# Antibody variants against a Streptomyces RimJ/RimL family N-acetyltransferase

Target, a RimJ/RimL family protein N-acetyltransferase from Streptomyces: MASGACRSLARWAFDDAGLFRLELGHRVNNPASCRVAGAAGFAVEGLQRQKLEYDGVRHDVETHARLATDPEPAEAGRPARPPAT

Starting antibody Fv, with each chain numbered sequentially: VH: EVQLVQSGAEVKKPGESLKISCKASGYTFTRYRMGWVRQMPGKGLEWMGIIYVNNGGTRYSPSFQGQVTISADKSISTAYLQWSSLKASDTAMYYCARIDQYYPGLEYWGQGTLVTVSS VL: DIQMTQSPSSLSASVGDRVTITCQASQDIDDYLNWYQQKPGKAPKLLIYDADYLETGVPSRFSGSGSGTDFTLTISSLQPEDIATYYCQQDDNTTLFTFGQGTKVEIK

Predicted structure:
Amino acid sequence: MASGACRSLARWAFDDAGLFRLELGHRVNNPASCRVAGAAGFAVEGLQRQKLEYDGVRHDVETHARLATDPEPAEAGRPARPPAT
Amino acid sequence: EVQLVQSGAEVKKPGESLKISCKASGYTFTRYRMGWVRQMPGKGLEWMGIIYVNNGGTRYSPSFQGQVTISADKSISTAYLQWSSLKASDTAMYYCARIDQYYPGLEYWGQGTLVTVSS
Amino acid sequence: DIQMTQSPSSLSASVGDRVTITCQASQDIDDYLNWYQQKPGKAPKLLIYDADYLETGVPSRFSGSGSGTDFTLTISSLQPEDIATYYCQQDDNTTLFTFGQGTKVEIK
Repeated sequence: MASGACRSLARWAFDDAGLFRLELGHRVNNPASCRVAGAAGFAVEGLQRQKLEYDGVRHDVETHARLATDPEPAEAGRPARPPAT
Repeated sequence: EVQLVQSGAEVKKPGESLKISCKASGYTFTRYRMGWVRQMPGKGLEWMGIIYVNNGGTRYSPSFQGQVTISADKSISTAYLQWSSLKASDTAMYYCARIDQYYPGLEYWGQGTLVTVSS
Repeated sequence: DIQMTQSPSSLSASVGDRVTITCQASQDIDDYLNWYQQKPGKAPKLLIYDADYLETGVPSRFSGSGSGTDFTLTISSLQPEDIATYYCQQDDNTTLFTFGQGTKVEIK
């Protein structure tokens, strides 16, 4: 899954490359990227007005970040489905 | 122990201004988005808009664009909903709700502020 | 805007009954749909997110299903404390949500 690859890259970036802060953004009409970012432990930080342009239409971008000091993103912020019984 | 405590009920006349508040506690206010939801008497929930508390960015539902102002004061962990000139049709219950850090769910809600606008 | 239509507008059922509420989106929203419960005189409460994930602390008798345009909230065995109005809400756009009109559930 894309969130798993993103988690693995974040771990390498923090532990091996020594980076402190990772960022990503997505168009507000791209909820799949929002879910990938969230599942990888990237918290929402802000809104960038009309940052991206596709086919003459500009779009707002929702920004996410994850710091080396942030908690590991097990099932970050998403409760597990309860057992059947 | 996340809490959103809204200001008390308001009785106003048409044409008056109003600013209602939503005070947050039990979490880092600037790390979460805050939304506002209207519920007219006996009616359903309506999304009004959102503020990204970190940088002050706002977005409004088309029905509310230009009708209200959403703002926040980071120093006192408080979000606001504000009208410059109230109408009778603004009579409703107003909720603030915190949006999850990672997913766009409305996980915590204030108790609501009843606004009554009548002559 | 994405319109959300709930059915039925209201229902009455007996304790122990299976209750099914539907929500239809005006366009494909994948599974970007949440369900809320609002008890009389109270603020709404998140029950289900992303169509079928149960929020922490929500009883297991609640479940959600669906994707695309058609979604269902099910209460497998209705309890007296489940008297409420239930709302679906789409988050296909992360800044512009819409709610269904609500379904009022009552006990016979």

The structures and binding outcomes described here all come from a prediction model, and none is a measurement.

## Substitutions across the heavy and light loops

Heavy Q101→W + light N93→Y is predicted to impair binding relative to the starting design, which remains the running best. Two polar amides, in CDR-H3 and CDR-L3, become bulky aromatic rings. The model places neither antibody reliably on the target, so no particular contact can be blamed.

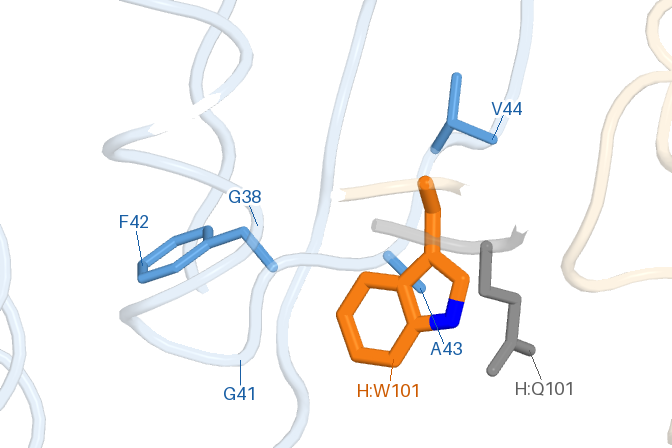
Heavy Q101→W near target G38 and G41 to V44, with the old side chain in gray, the new one in orange and target residues in blue. In every panel, a dashed line is a polar contact in that particular model; some don't hold up in repeat predictions, and the text doesn't count them.

With heavy R33→Q + light D50→T, the modelled interaction gets weaker. The pair removes a positive charge from CDR-H1 and a negative one from CDR-L2. Either charge could matter, but the two go together and the docking is still uncertain.

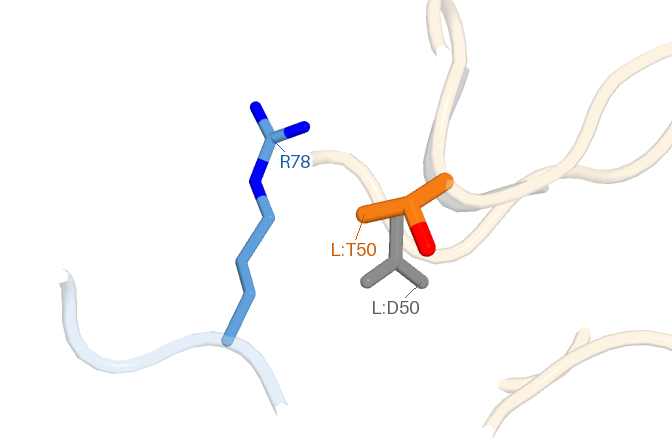
Light D50→T with target R78, the old binder laid onto the new pose.

Heavy Q101→F + heavy P104→E is inferior by the score. CDR-H3 gains an aromatic ring and trades a rigid proline for a flexible acid. This is another setback involving a ring at heavy 101, though it again has a companion substitution and no dependable pose to explain it.

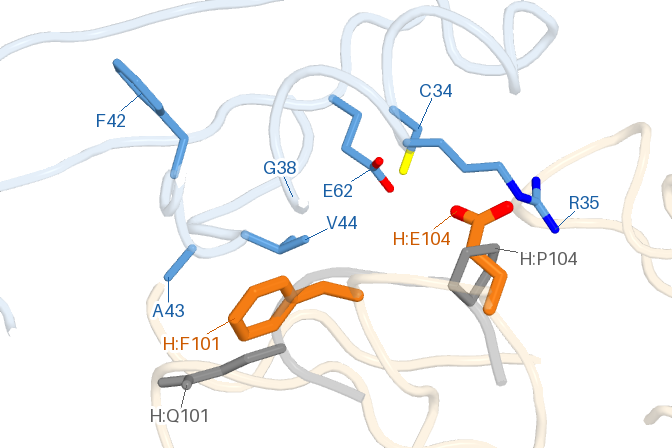
Heavy Q101→F + heavy P104→E with target C34, R35, G38, F42, A43, V44 and E62.

Heavy Q101→V + light N93→A leaves predicted binding about level, and the starting design stays. Small nonpolar side chains seem better tolerated at this pair of positions than tryptophan and tyrosine, but they do not settle where the antibody sits.

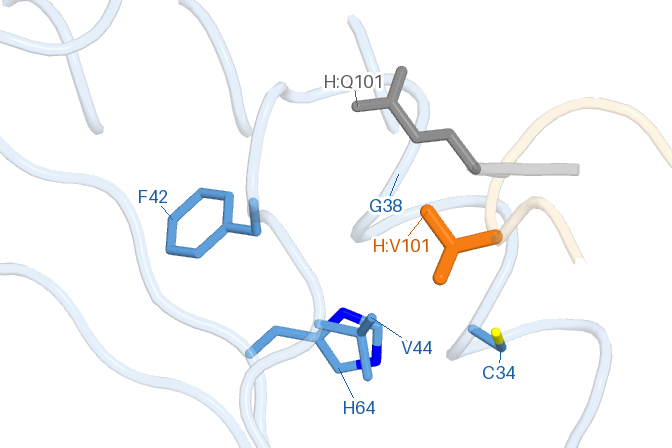
Heavy Q101→V with target C34, G38, F42, V44 and H64, the old binder laid onto the new pose.

Heavy R33→W, made alone, weakens the modelled interaction. Tryptophan offers a broad packing surface but lacks the charge and flexibility of arginine. The loss belongs to this CDR-H1 position, even though the uncertain pose identifies no partner for it.

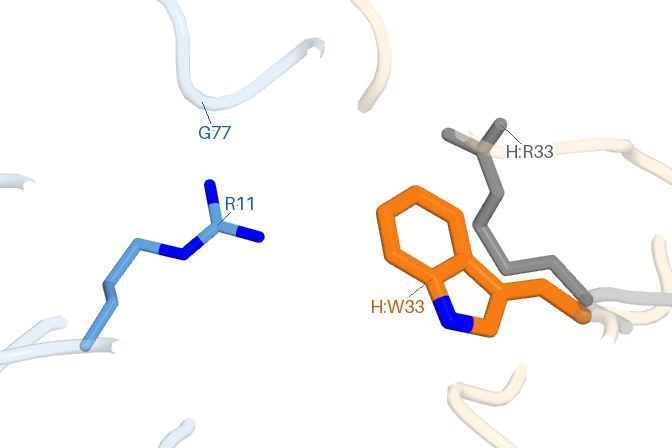
Heavy R33→W with target R11 and G77, the old binder laid onto the new pose.

Heavy N55→W makes little difference to the score and is not kept. CDR-H2 appears to accommodate a much larger side chain here, without the extra surface anchoring the antibody.

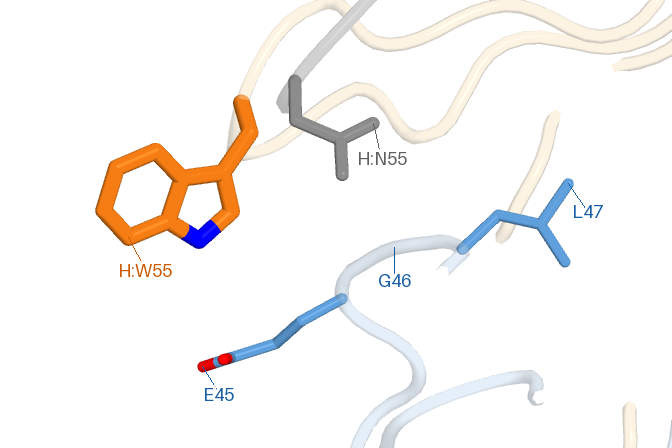
Heavy N55→W beside target E45, G46 and L47.

For heavy Y52→N, the prediction is impaired binding. Asparagine can still form hydrogen bonds, but it is shorter and has no ring. The size or aromatic face of this CDR-H2 tyrosine may therefore be useful, although there are no trustworthy contacts to confirm it.

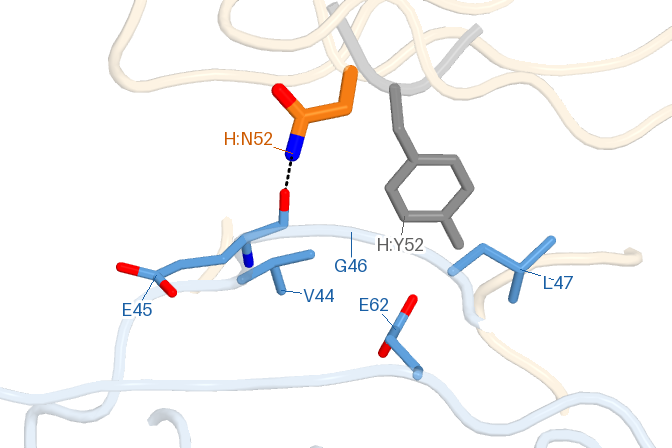
Heavy Y52→N beside target V44 to L47 and E62.

The modelled interaction is essentially unchanged by light L54→W, so the running best stands. Enlarging this hydrophobic residue in CDR-L2 leaves the placement as unresolved as before.

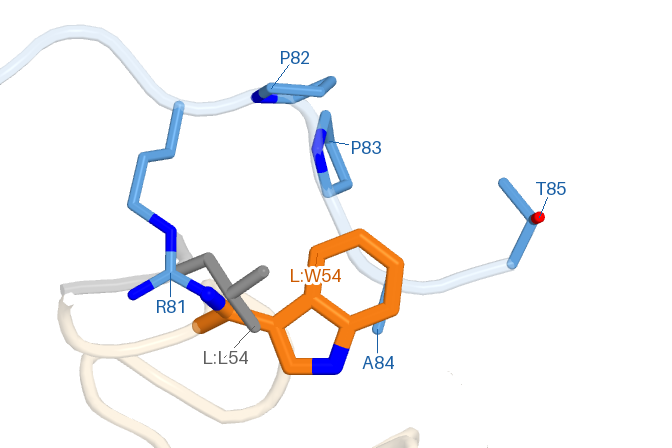
Light L54→W with target residues R81 to T85.

Light Y32→I + light D52→V also scores about level and is set aside. Branched hydrocarbons replace an aromatic residue in CDR-L1 and an acid in CDR-L2. Since neither antibody docks convincingly, the tie says little about what these positions could contribute to a formed interface.

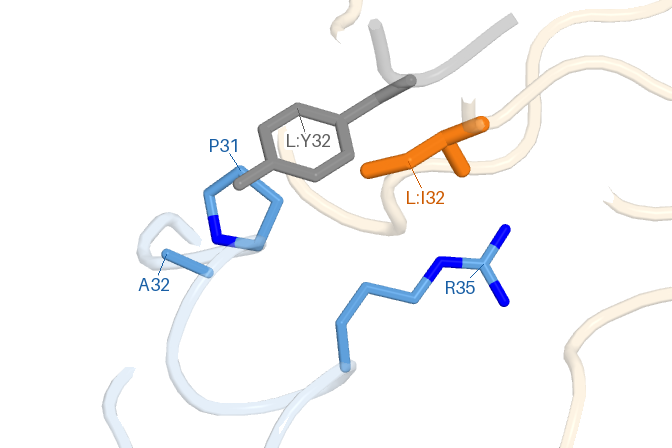
Light Y32→I beside target P31, A32 and R35.

Heavy R33→Y is predicted to impair binding, again with no well-defined pose. Tyrosine and tryptophan have now each fallen short of arginine as single substitutions, which suggests that aromatic bulk cannot stand in for a long, positively charged side chain here.

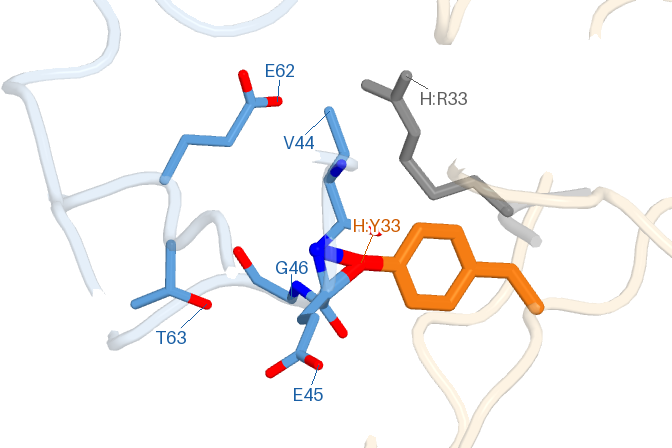
Heavy R33→Y with target V44, E45, G46, E62 and T63.

## CDR-H3 and the charged contacts

With heavy G105→L, the modelled interaction gets stronger, and this variant becomes the running best. The antibody now has a pose clear enough to read, yet heavy L105 makes no consistent contact with the target. The benefit is probably indirect: leucine allows fewer backbone conformations than glycine and may help hold CDR-H3 in a useful shape.

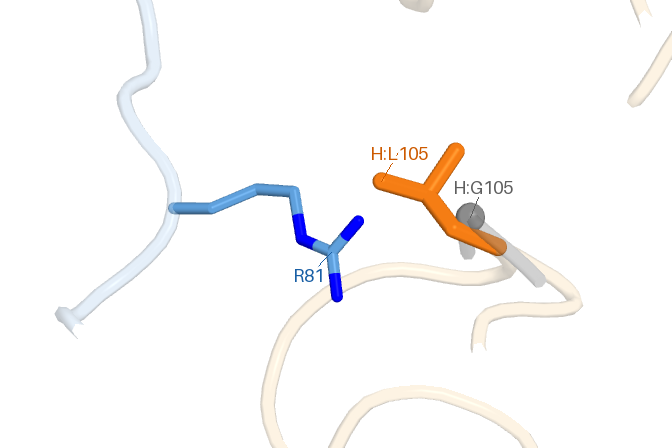
Heavy G105→L shown with target R81.

Heavy R33→Y + light D50→A + light Y53→S + light N93→Q is far inferior by the score. In the running best, heavy R33 lies against target V44 and forms a salt bridge with target E62, both on strands. Light D50 pairs with target R35 on a helix, while light Y53 and light N93 rest against target loop residues P79 and V28, respectively.

The variant loses its reliable pose altogether. Removing complementary charges from both chains is a plausible cause and fits the earlier results at heavy 33, but the loss cannot be divided among the four substitutions.

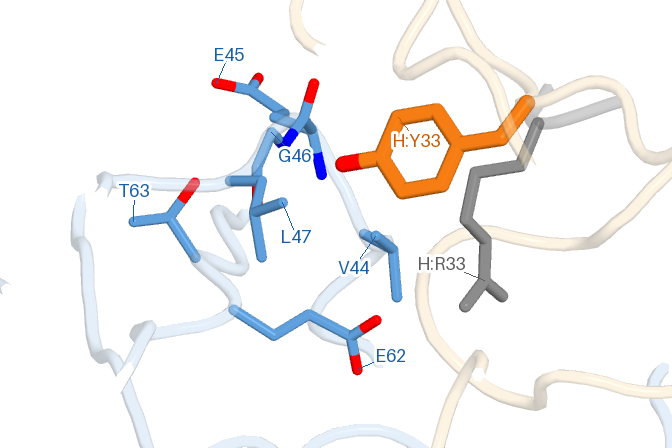
Heavy R33→Y with target V44 to L47, E62 and T63, the variant laid onto the earlier design's pose.

## Around target L47, P31 and A43

Heavy R59→T + light D92→Y is predicted to improve binding, and both substitutions are carried forward. In CDR-H2, heavy R59 packs against target L47 and D60 and forms a salt bridge with the latter. Threonine keeps only the contact with target L47. In CDR-L3, light D92 merely grazes target V28, N29 and P31, whereas tyrosine settles against target P31, a suitable nonpolar partner for an aromatic ring.

The surroundings of target R35 also rearrange. It gains a salt bridge with light D31, while losing one with light D91 and its packing with heavy P104. Neither substitution is tested alone, but the pair shows that the bridge to target D60 can be given up in a variant that scores higher.

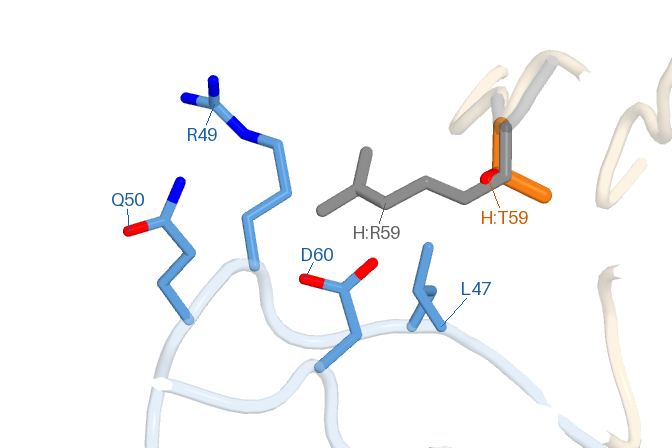
Heavy R59→T with target L47, R49, Q50 and D60.

Predicted binding holds about steady with heavy G57→V, which is not adopted on this result. The CDR-H2 glycine has no lasting target contact, and valine reaches target L47, a natural hydrophobic match. Elsewhere, heavy Y102 loses its contact with target G77. The added packing may be too modest to matter, or may be offset by that loss.

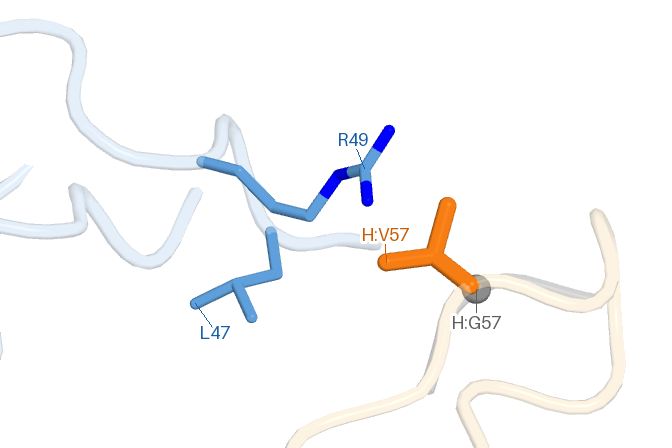
Heavy G57→V beside target L47 and R49.

Heavy Y102→F has no clear effect on the modelled interaction, and the tyrosine stays. Both CDR-H3 rings cover target G38, G41, F42 and A43, where the helix leads through a loop into a strand. Phenylalanine no longer reaches target A76 and G77, and heavy Y103 loses its packing on target R78. The shared ring contacts seem to matter more than the hydroxyl or these contacts near the target's C-terminus.

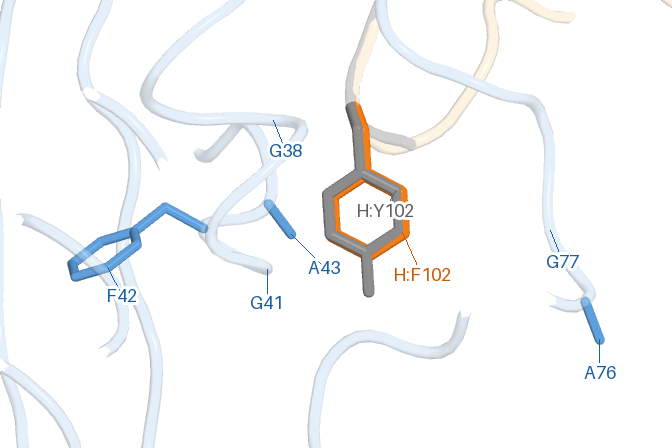
Heavy Y102→F with target G38, G41, F42, A43, A76 and G77.

## The target's strands, loops and C-terminal stretch

Heavy R33→N + light Y49→I makes the modelled interaction much weaker. Asparagine, short and neutral, loses the salt bridge to target E62 and only brushes target V44. In the light framework, isoleucine keeps the tyrosine's packing on target R78 but cannot make its hydrogen bond to the backbone of target P79. Heavy N54 also loses a hydrogen bond to the backbone of target E45.

Every variant replacing heavy R33 has scored lower, so the arginine is the likelier source of the loss. A contribution from light Y49 cannot be excluded.

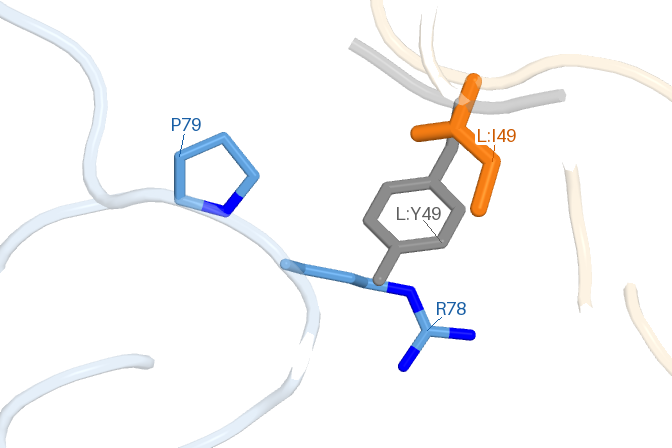
Light Y49→I beside target R78 and P79.

Heavy G57→V + heavy I99→P + heavy D100→N + light T94→V is superior by the score and becomes the running best. Heavy V57 now packs against both target L47 and R49. Heavy 99 has no sustained target contact as either isoleucine or proline, and heavy N100 drops the aspartate's faint contact with target R78. These two substitutions may act through the shape and charge of CDR-H3, where heavy Y103 gains a hydrogen bond to the backbone of target G38.

In CDR-L3, light T94 packs on target H26, P31 and C34, and hydrogen-bonds to target E62 and the backbone of target V28. Valine has a similar shape without the hydroxyl. It gives up the side-chain hydrogen bonds, keeps that packing and the main-chain bond to target V28, and adds packing against target V28 and E62. The site thus appears to accept a nonpolar branch.

Meanwhile, light D31 and light D52 lose their salt bridges to target R81, and light T95 leaves target V28. Heavy G57→V was neutral alone, so the gain presumably needs at least one of the other substitutions, but none can be singled out.

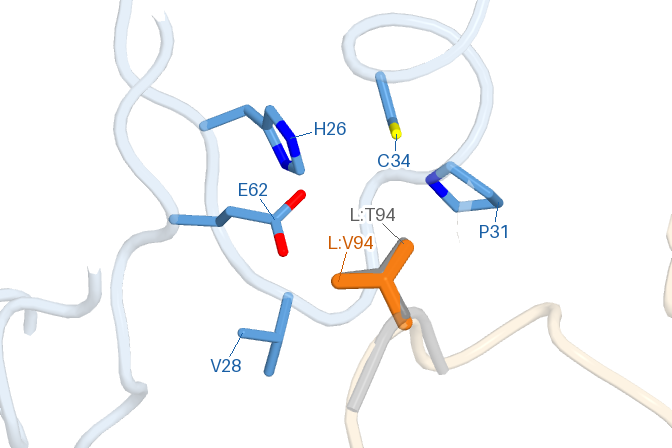
Light T94→V among target H26, V28, P31, C34 and E62.

Heavy T28→N + heavy V53→T is about equal by the score, leaving the running best in place. Neither position, in CDR-H1 and CDR-H2 respectively, holds a contact with the target before or after. Farther away, light D31 packs on target R81 and regains its salt bridge, the backbone of light D50 hydrogen-bonds to the same arginine, and heavy Y52 loses its packing on target E62. These shifts bring no net predicted benefit.

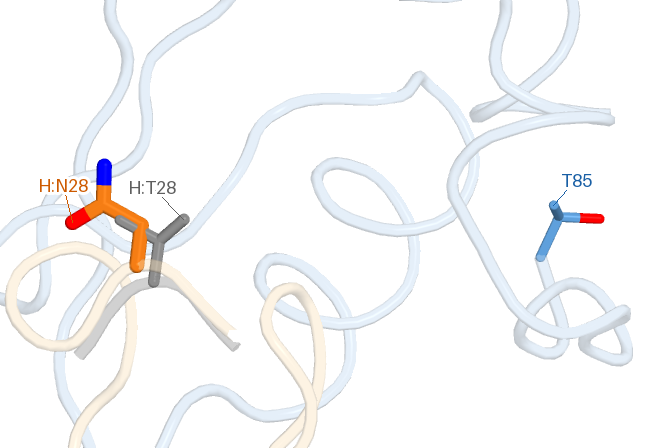
Heavy T28→N shown with target T85.

## The resulting interface

The best design overall carries heavy G57→V + heavy R59→T + heavy I99→P + heavy D100→N + heavy G105→L + light D92→Y + light T94→V. It is far superior to the start by the score, although the model is only moderately confident in its interface.

Its sequence: VH: EVQLVQSGAEVKKPGESLKISCKASGYTFTRYRMGWVRQMPGKGLEWMGIIYVNNGVTTYSPSFQGQVTISADKSISTAYLQWSSLKASDTAMYYCARPNQYYPLLEYWGQGTLVTVSS VL: DIQMTQSPSSLSASVGDRVTITCQASQDIDDYLNWYQQKPGKAPKLLIYDADYLETGVPSRFSGSGSGTDFTLTISSLQPEDIATYYCQQDYNVTLFTFGQGTKVEIK

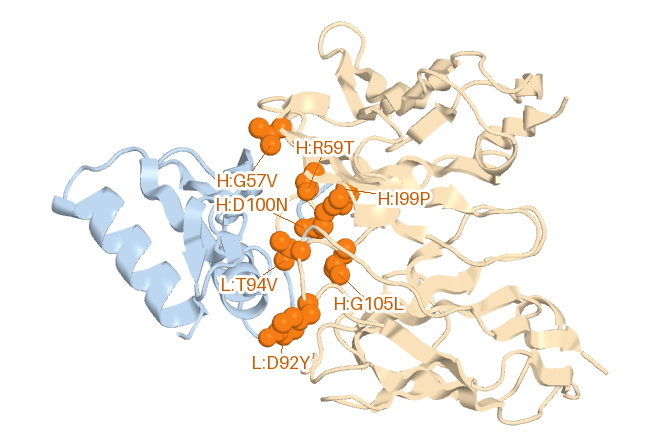
The whole final complex, with the target in pale blue, the binder in pale orange and side chains that differ from the start as orange spheres.

## What the predictions favor for this target

Along the target's strands, the predictions favor a long, positive side chain at heavy 33, lying over target V44 and pairing with target E62. An aromatic residue is preferred at heavy 52, where tyrosine covers target V44, G46 and L47 and hydrogen-bonds to target E62. Compact, branched residues at heavy 57 and 59 suffice to pack on target L47. Heavy Q101 rests on target A43 and bonds to target V44 through the main chain, an interaction that does not require a large side chain.

Around the target's helix, the modelled interface pairs acids with target R35, through light D31 and light D50, and lays rings over the neighboring surface. Light Y32 packs on target P31 and R35, and light Y92 on target P31. Heavy 102 covers the glycine-rich end of the helix about equally well as tyrosine or phenylalanine, while heavy Y103 hydrogen-bonds to the backbone of target G38, A39 and A80. Light N93 and light V94 meet target V28, with the small, branched valine also fitting against target H26, P31 and C34. Several of these residues were never varied alone, so their roles rest mainly on the modelled contacts.

Away from direct contact, the predictions favor leucine over glycine at heavy 105, possibly because it steadies CDR-H3. They argue most firmly against replacing heavy R33, also against shrinking heavy Y52 to asparagine, and more tentatively against large rings at heavy 101. Salt bridges to target D60 and R81 appear dispensable, since each is lost in a variant predicted to improve binding.